Q: The target is the ribosomal processing cysteine protease Prp from Streptococcus.

Target sequence: MIKATISKLSNGDPVNIKIMGHAASGEYGHDVMCAAVSTLSVNLINSLEHLAAYIPKYRINDITGGEMIIDFSNLDTTPNKEIIQLLFESFLLGMTKLSEDSPEYVKTSVMTN

Starting minibinder: SKSAEELAIEFLRRSTEAIREGNTEMLEYLLEFNKALTDPKKAERAFAAAGELLEILKDPKNADPEAVREVFKKYGII

Folding the sequences together gives this model.
Amino acid sequence: MIKATISKLSNGDPVNIKIMGHAASGEYGHDVMCAAVSTLSVNLINSLEHLAAYIPKYRINDITGGEMIIDFSNLDTTPNKEIIQLLFESFLLGMTKLSEDSPEYVKTSVMTN
Amino acid sequence: SKSAEELAIEFLRRSTEAIREGNTEMLEYLLEFNKALTDPKKAERAFAAAGELLEILKDPKNADPEAVREVFKKYGII
Repeated sequence: MIKATISKLSNGDPVNIKIMGHAASGEYGHDVMCAAVSTLSVNLINSLEHLAAYIPKYRINDITGGEMIIDFSNLDTTPNKEIIQLLFESFLLGMTKLSEDSPEYVKTSVMTN
Repeated sequence: SKSAEELAIEFLRRSTEAIREGNTEMLEYLLEFNKALTDPKKAERAFAAAGELLEILKDPKNADPEAVREVFKKYGII
């Protein structure tokens, strides 16, 4: 099961994205969803850089079967918060849709602080 | 050799570069590709298309959006 934990402030500012996959199972449906989630996540990082001129802190761990953390603690270093919030919300909508349509493979949890 | 996931990531990265450089029709196809990834029935098709899509985006500024559209139709993404 892929678990995505997404944290934001009540004002809409992103805080943290943590995505964990279990070790590769060889199960086709699981592995396709893992690829989709990884692709969307890396696309978010690339879009933030190229469209919002913002590089979040992130860590990708391939050794433990897929852990990704995207940290927005440096958000105050950029004037482009509105674009960043839009890209973040677009990602959140996509992850929510995946978990609604494929609950056996993807669980998305959203925490508002 | 690169996996379908790695090719898809690179296609999307080059699509954002193309948009930045004025090839703004690529925005529609970036969005359609992401939409396909969030649809369990289409995600496999999107990954199958990644290699062909990346070839079109070798030069992002000059990539032909109509060629991208034809690959999307070929793989049933749209």

A: All structures and outcomes here are computed predictions, not assay measurements.

Q: What's the verdict on Ser15→Gly with Phe47→Leu in the binder?

A: Unfavourable: predicted binding weakens, and no reliable pose emerges. In the parent sequence, Ser15 makes no lasting contact, while Phe47, in helix 3, rests on target Ala35, Ala36 and Thr39. Leucine may cover these small residues less well, and glycine may loosen helix 1.

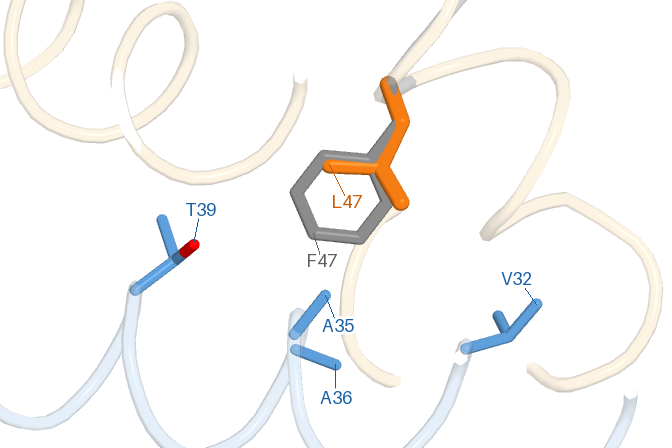
Phe47→Leu overlaid on the parent pose near target Ala35, Ala36 and Thr39, with the old side chain gray, the new orange and target residues blue. In every panel, a dashed line is a polar contact in that particular model; a bond that most other predictions lack is treated as absent in the text.

Q: Leu12→Gln with Glu44→Asp: good idea or bad?

A: Bad; predicted binding drops, with no dependable pose. Leu12 lies against target Asn43, and Glu44 hydrogen-bonds to target Tyr28. Glutamine is less hydrophobic, and the shorter aspartate may not reach.

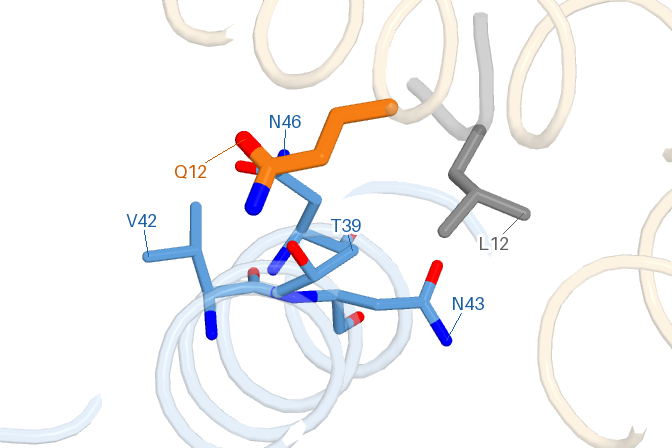
Leu12→Gln overlaid on the parent pose near target Val42 and Asn43.

Q: What does Thr38→Leu with Phe47→Leu do to affinity?

A: Reduces it, in the prediction, leaving the pose uncertain. Thr38, in helix 2, sits against target Leu40 and Gly94, where leucine may be too bulky. Losing the Phe47 ring could also be responsible.

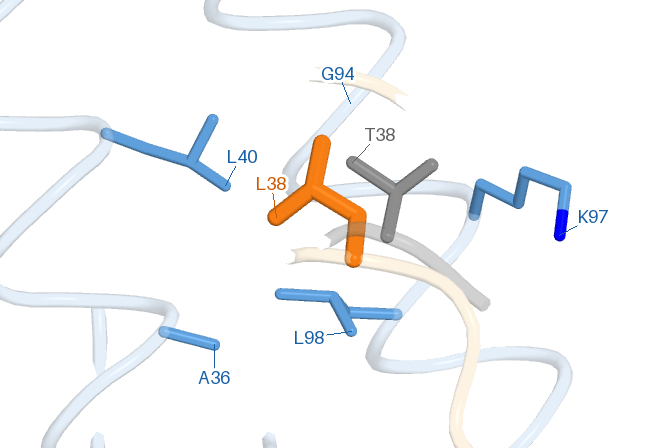
Thr38→Leu overlaid on the parent pose near target Leu40 and Gly94.

Q: Say we introduce Asn34→Tyr and Phe47→Met. Gain, loss or no change?

A: A predicted loss, without a settled pose. Asn34 touches target Leu40. Tyrosine might crowd that spot, while flexible methionine lacks phenylalanine's flat face.

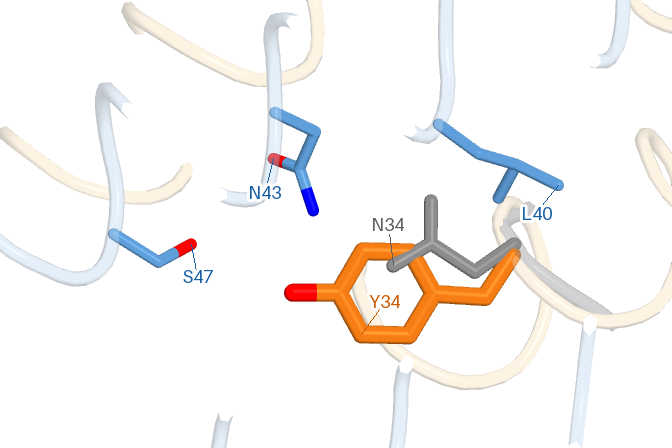
Asn34→Tyr overlaid on the parent pose near target Leu40 and Asn43.

Q: What's the verdict on Asp39→Ser with Pro40→Leu?

A: Favourable: predicted binding improves, and this becomes the parent sequence. Pro40 touches target Asp101; leucine instead nestles against target Gly29, Val32 and Met33, and its backbone hydrogen-bonds to Asp101. Unlike proline, it has a backbone NH to donate. In the adjoining loop, Asp39 has no stable contact, whereas serine grazes target Met33, Leu98 and Asp101, perhaps easing charge repulsion. Either replacement could contribute. Binder Asn34 loosens against target Leu40.

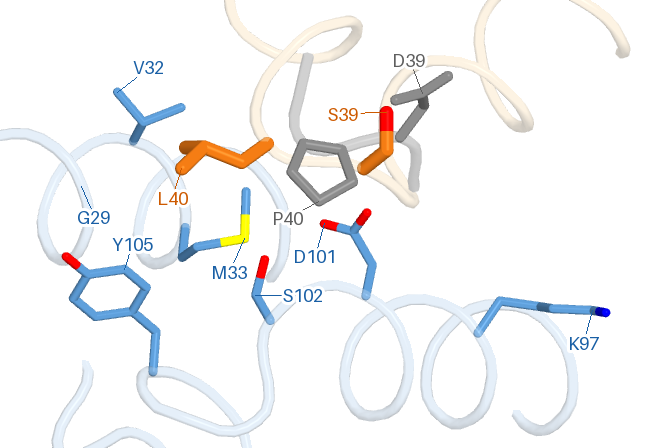
Pro40→Leu and Asp39→Ser near target Gly29, Val32, Met33 and Asp101.

Q: Glu5→Phe with Phe47→Val: good idea or bad?

A: Bad; predicted binding drops sharply, with no trustworthy pose. Glu5, in helix 1, meets target Ala35, and Phe47 covers Ala35 and Ala36. Valine probably leaves a gap that a ring at position 5 cannot make up for.

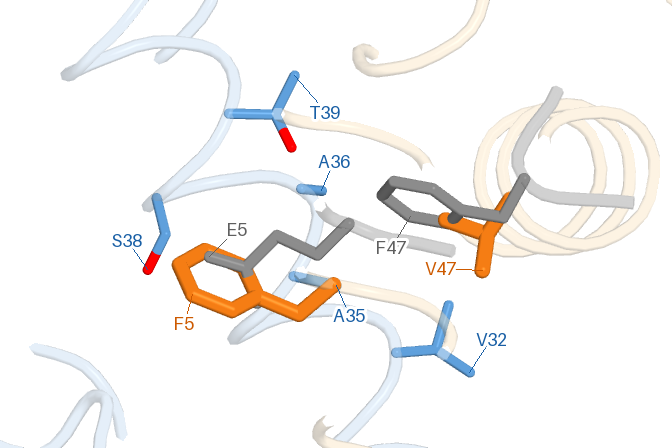
Glu5→Phe and Phe47→Val near target Ala35 and Ala36.

Q: What does Leu37→Phe with Phe47→Ala do to affinity?

A: Greatly reduces predicted affinity, and the pose is unresolved. Leu37 fits against target Thr39 and Leu40, where a ring may be too large. Alanine removes most of the side chain covering the target's alanines.

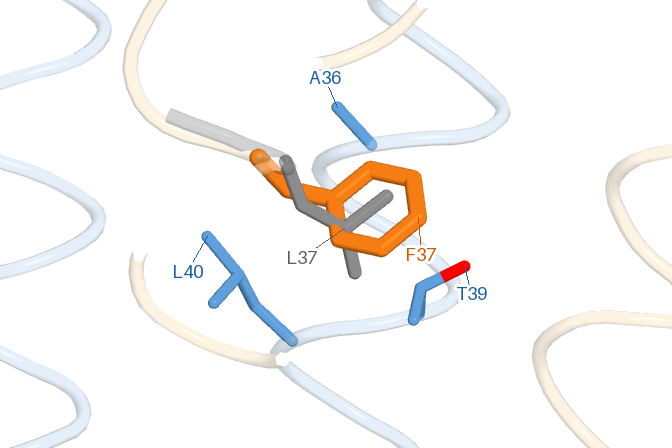
Leu37→Phe near target Ala36, Thr39 and Leu40.

Q: Suppose we make Thr38→Lys and Phe47→Trp. Gain or loss?

A: A large predicted loss, with no clear pose. Lysine puts a long, charged side chain where threonine meets target Gly94. Tryptophan stays aromatic but may overfill the space over the target's alanines.

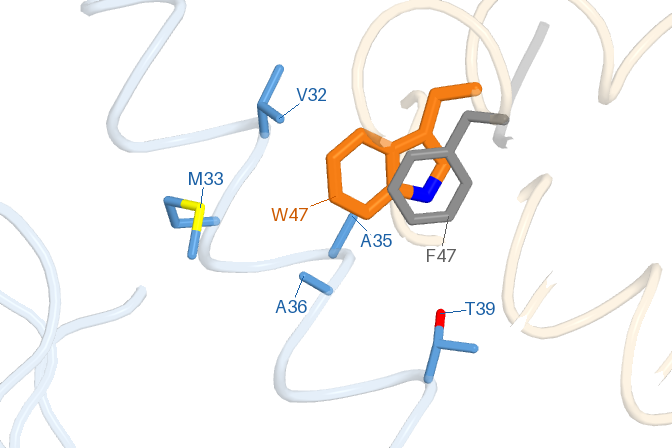
Phe47→Trp near target Ala35, Ala36 and Thr39.

Q: What's the verdict on Ser15→Met with Asn34→Gln?

A: Very favourable: predicted binding improves greatly, making this the parent sequence. The contacts hardly explain it. Neither residue at position 15 engages the target steadily, and both amides at 34 only brush target Leu40 and Asn43, though binder Thr38 gains contact with target Lys97. Both new residues favour helices, so they may steady the fold.

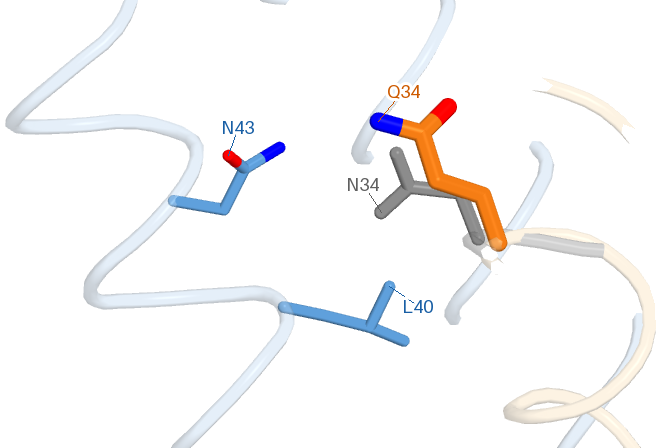
Asn34→Gln near target Leu40 and Asn43.

Q: Ser39→Asn with Phe47→Leu: good idea or bad?

A: Bad; computed binding falls steeply. Ser39 now rests against target Asp101, which asparagine only skims. Leu47 keeps target Ala35 but loses Ala36, and binder Leu40 loses target Gly29 and its hydrogen bond to Asp101. New contacts from Glu5 to target Ser38 and Arg20 to target His50 apparently cannot compensate.

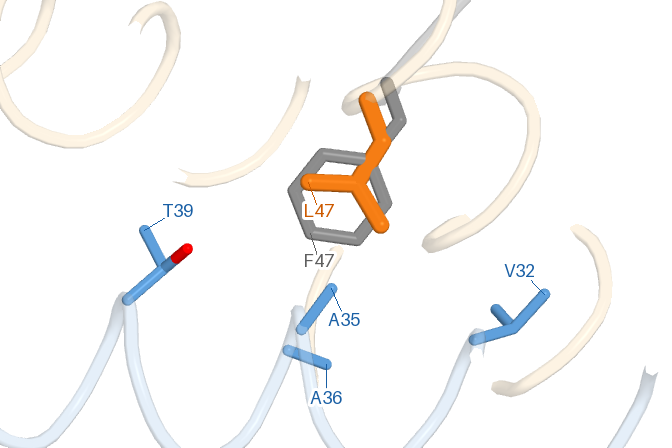
Phe47→Leu near target Ala35 and Ala36.

Q: What does Ile9→Pro with Leu40→Glu do to affinity?

A: Reduces it severely in the model, leaving no credible pose. Ile9 lies on target Thr39 and Val42, and proline probably disrupts helix 1. Glutamate brings negative charge to leucine's hydrophobic patch, close to target Asp101.

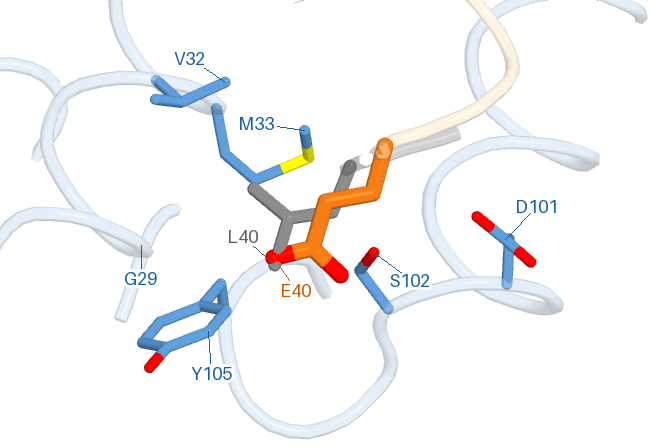
Leu40→Glu near target Val32, Met33 and Asp101.

Q: Say we introduce Ala8→Ser and Leu40→Lys. Gain or loss?

A: A predicted loss. Position 8 grazes target Thr39 either way. Lysine keeps target Met33 and the backbone bond to Asp101, but trades Gly29 and Val32 for Tyr105, suggesting that leucine fits better. Binder Gln34 gains a hydrogen bond to target Asn43, while Thr38 loses target Lys97.

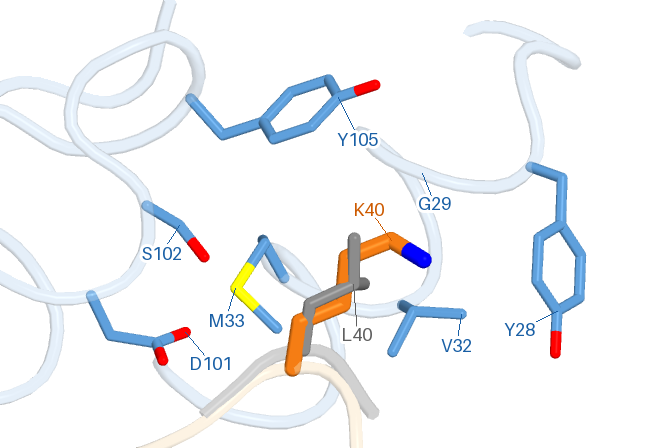
Leu40→Lys near target Val32, Met33, Asp101 and Tyr105.

Q: What's the verdict on Gln34→Gly with Phe47→Leu?

A: Very unfavourable, with much weaker predicted binding. Glycine gives up the light touch on target Asn43 and may destabilise helix 2. Leu47 again misses target Ala36, although binder Leu37 picks it up, and binder Leu40 slips off target Gly29.

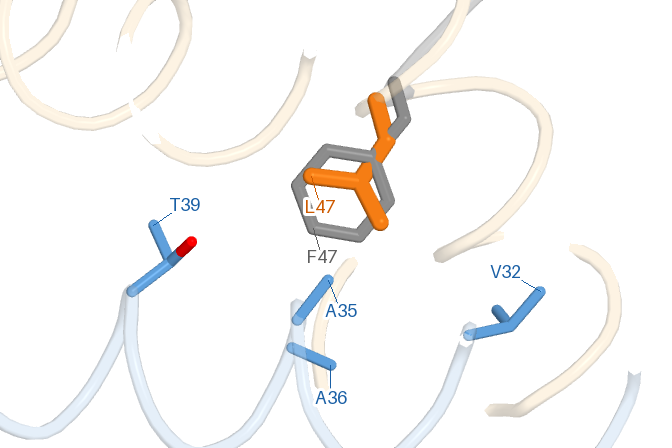
Phe47→Leu near target Val32, Ala35, Ala36 and Thr39.

Q: Glu28→Gln with Gln34→Asn: good idea or bad?

A: Bad; predicted binding drops. Position 28 has no regular target contact before or after. Asn34 sits more firmly on target Leu40 than glutamine does, but Thr38 loses target Lys97. This hints that glutamine helps at 34, though the second replacement leaves doubt.

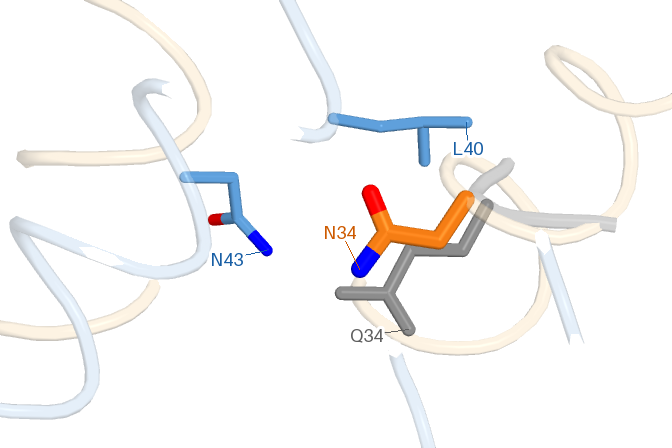
Gln34→Asn near target Leu40 and Asn43.

Q: What does Glu5→Thr with Phe47→Ile do to affinity?

A: Lowers predicted affinity greatly, with no convincing pose. Both original residues touch target Ala35. Their replacements are shorter and branch near the backbone, which may cost both reach and helix stability.

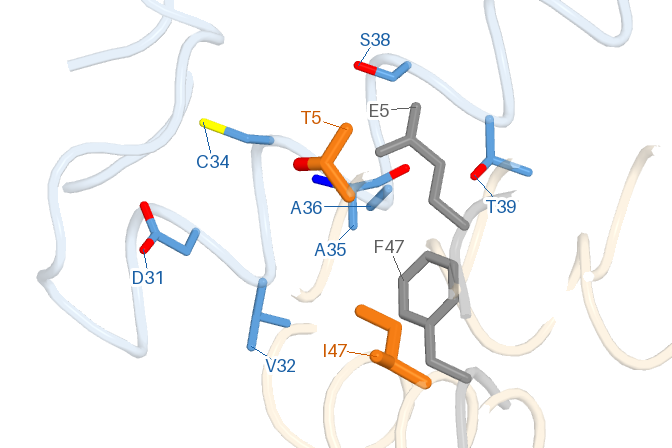
Phe47→Ile and Glu5→Thr near target Ala35 and Ala36.

Q: Suppose we make Thr38→Asn and Ala43→Met. Gain or loss?

A: A large predicted loss, and the pose is undetermined. Thr38 touches target Gly94 and Lys97, and asparagine lacks its methyl group. Binder Ala43 lies just within reach of target Val32, Met33 and Ala36, perhaps leaving no room for methionine.

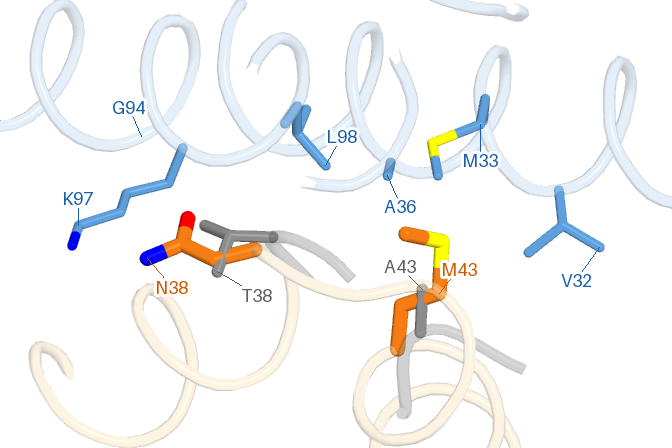
Thr38→Asn and Ala43→Met near target Val32, Met33, Ala36, Gly94 and Lys97.

Q: What's the verdict on Leu7→Tyr with Leu30→Trp?

A: Very favourable: predicted binding improves greatly, and both are kept. Neither leucine contacts the target consistently, nor does Tyr7. Trp30, in helix 2, spans target Asn43, Ser47 and Leu51 and hydrogen-bonds to Asn43, pairing a broad ring with a polar NH. In helix 1, Arg13 gains target Asn46 and His50, and Thr16 gains Ser47, while Thr38 in helix 2 loses target Lys97. Tryptophan is the likelier cause, but is never tried alone.

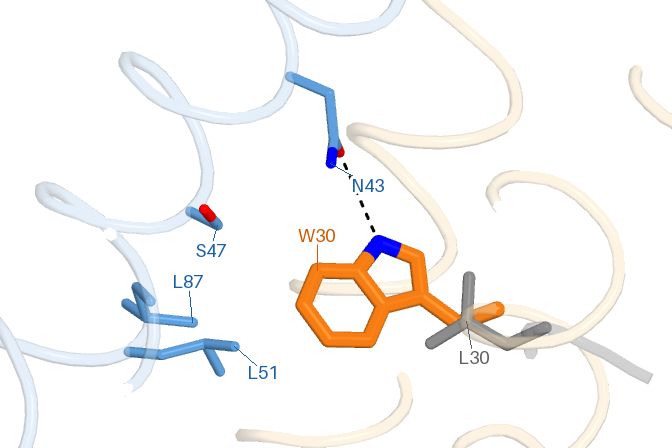
Leu30→Trp near target Asn43, Ser47 and Leu51.

Q: Which design is best overall?

A: This last variant, with a confidently modelled interface and far better predicted binding than the start. It carries Leu7→Tyr, Ser15→Met, Leu30→Trp, Asn34→Gln, Asp39→Ser and Pro40→Leu.

Final sequence: SKSAEEYAIEFLRRMTEAIREGNTEMLEYWLEFQKALTSLKKAERAFAAAGELLEILKDPKNADPEAVREVFKKYGII

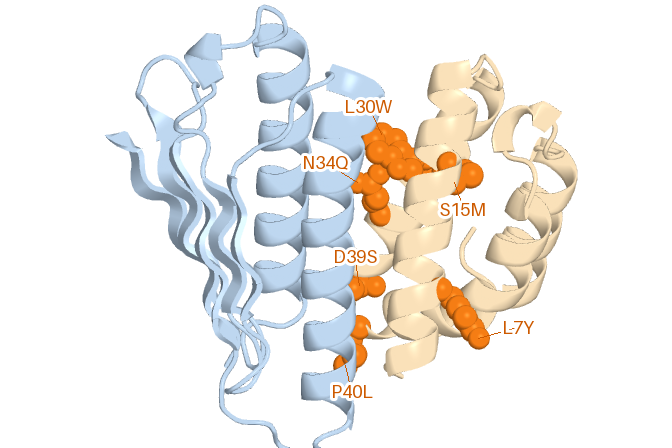
The final complex, with the target pale blue, the binder pale orange and side chains differing from the start as orange spheres.

Q: What does this target want from a binder?

A: The predictions favour hydrophobic side chains of well-matched size, supported by hydrogen bonds. In helix 3, that means Phe47 over target Ala35 and Ala36, Leu40 against target Val32 and Met33 with its backbone bonded to Asp101, and Glu44 reaching target Tyr28. Small, uncharged Ser39 suits the loop beside target Asp101.

In helix 2, they favour Trp30 across target Asn43, Ser47 and Leu51, Gln34 hydrogen-bonding to that same Asn43, Leu37 on target Thr39 and Leu40, and compact Thr38 at target Gly94. Helix 1 supplies hydrophobic Ile9 and Leu12 along target Thr39, Val42 and Asn43, while Arg13, Thr16, Glu17 and Arg20 surround target His50, with Thr16 hydrogen-bonding to it.

The predictions argue against replacing Phe47, since every such variant fares worse, and against charge at binder position 40, larger residues at 37, 38 or 43, and glycine or proline within helices 1 and 2. Because replacements always come in pairs, each preference for a single position remains an inference.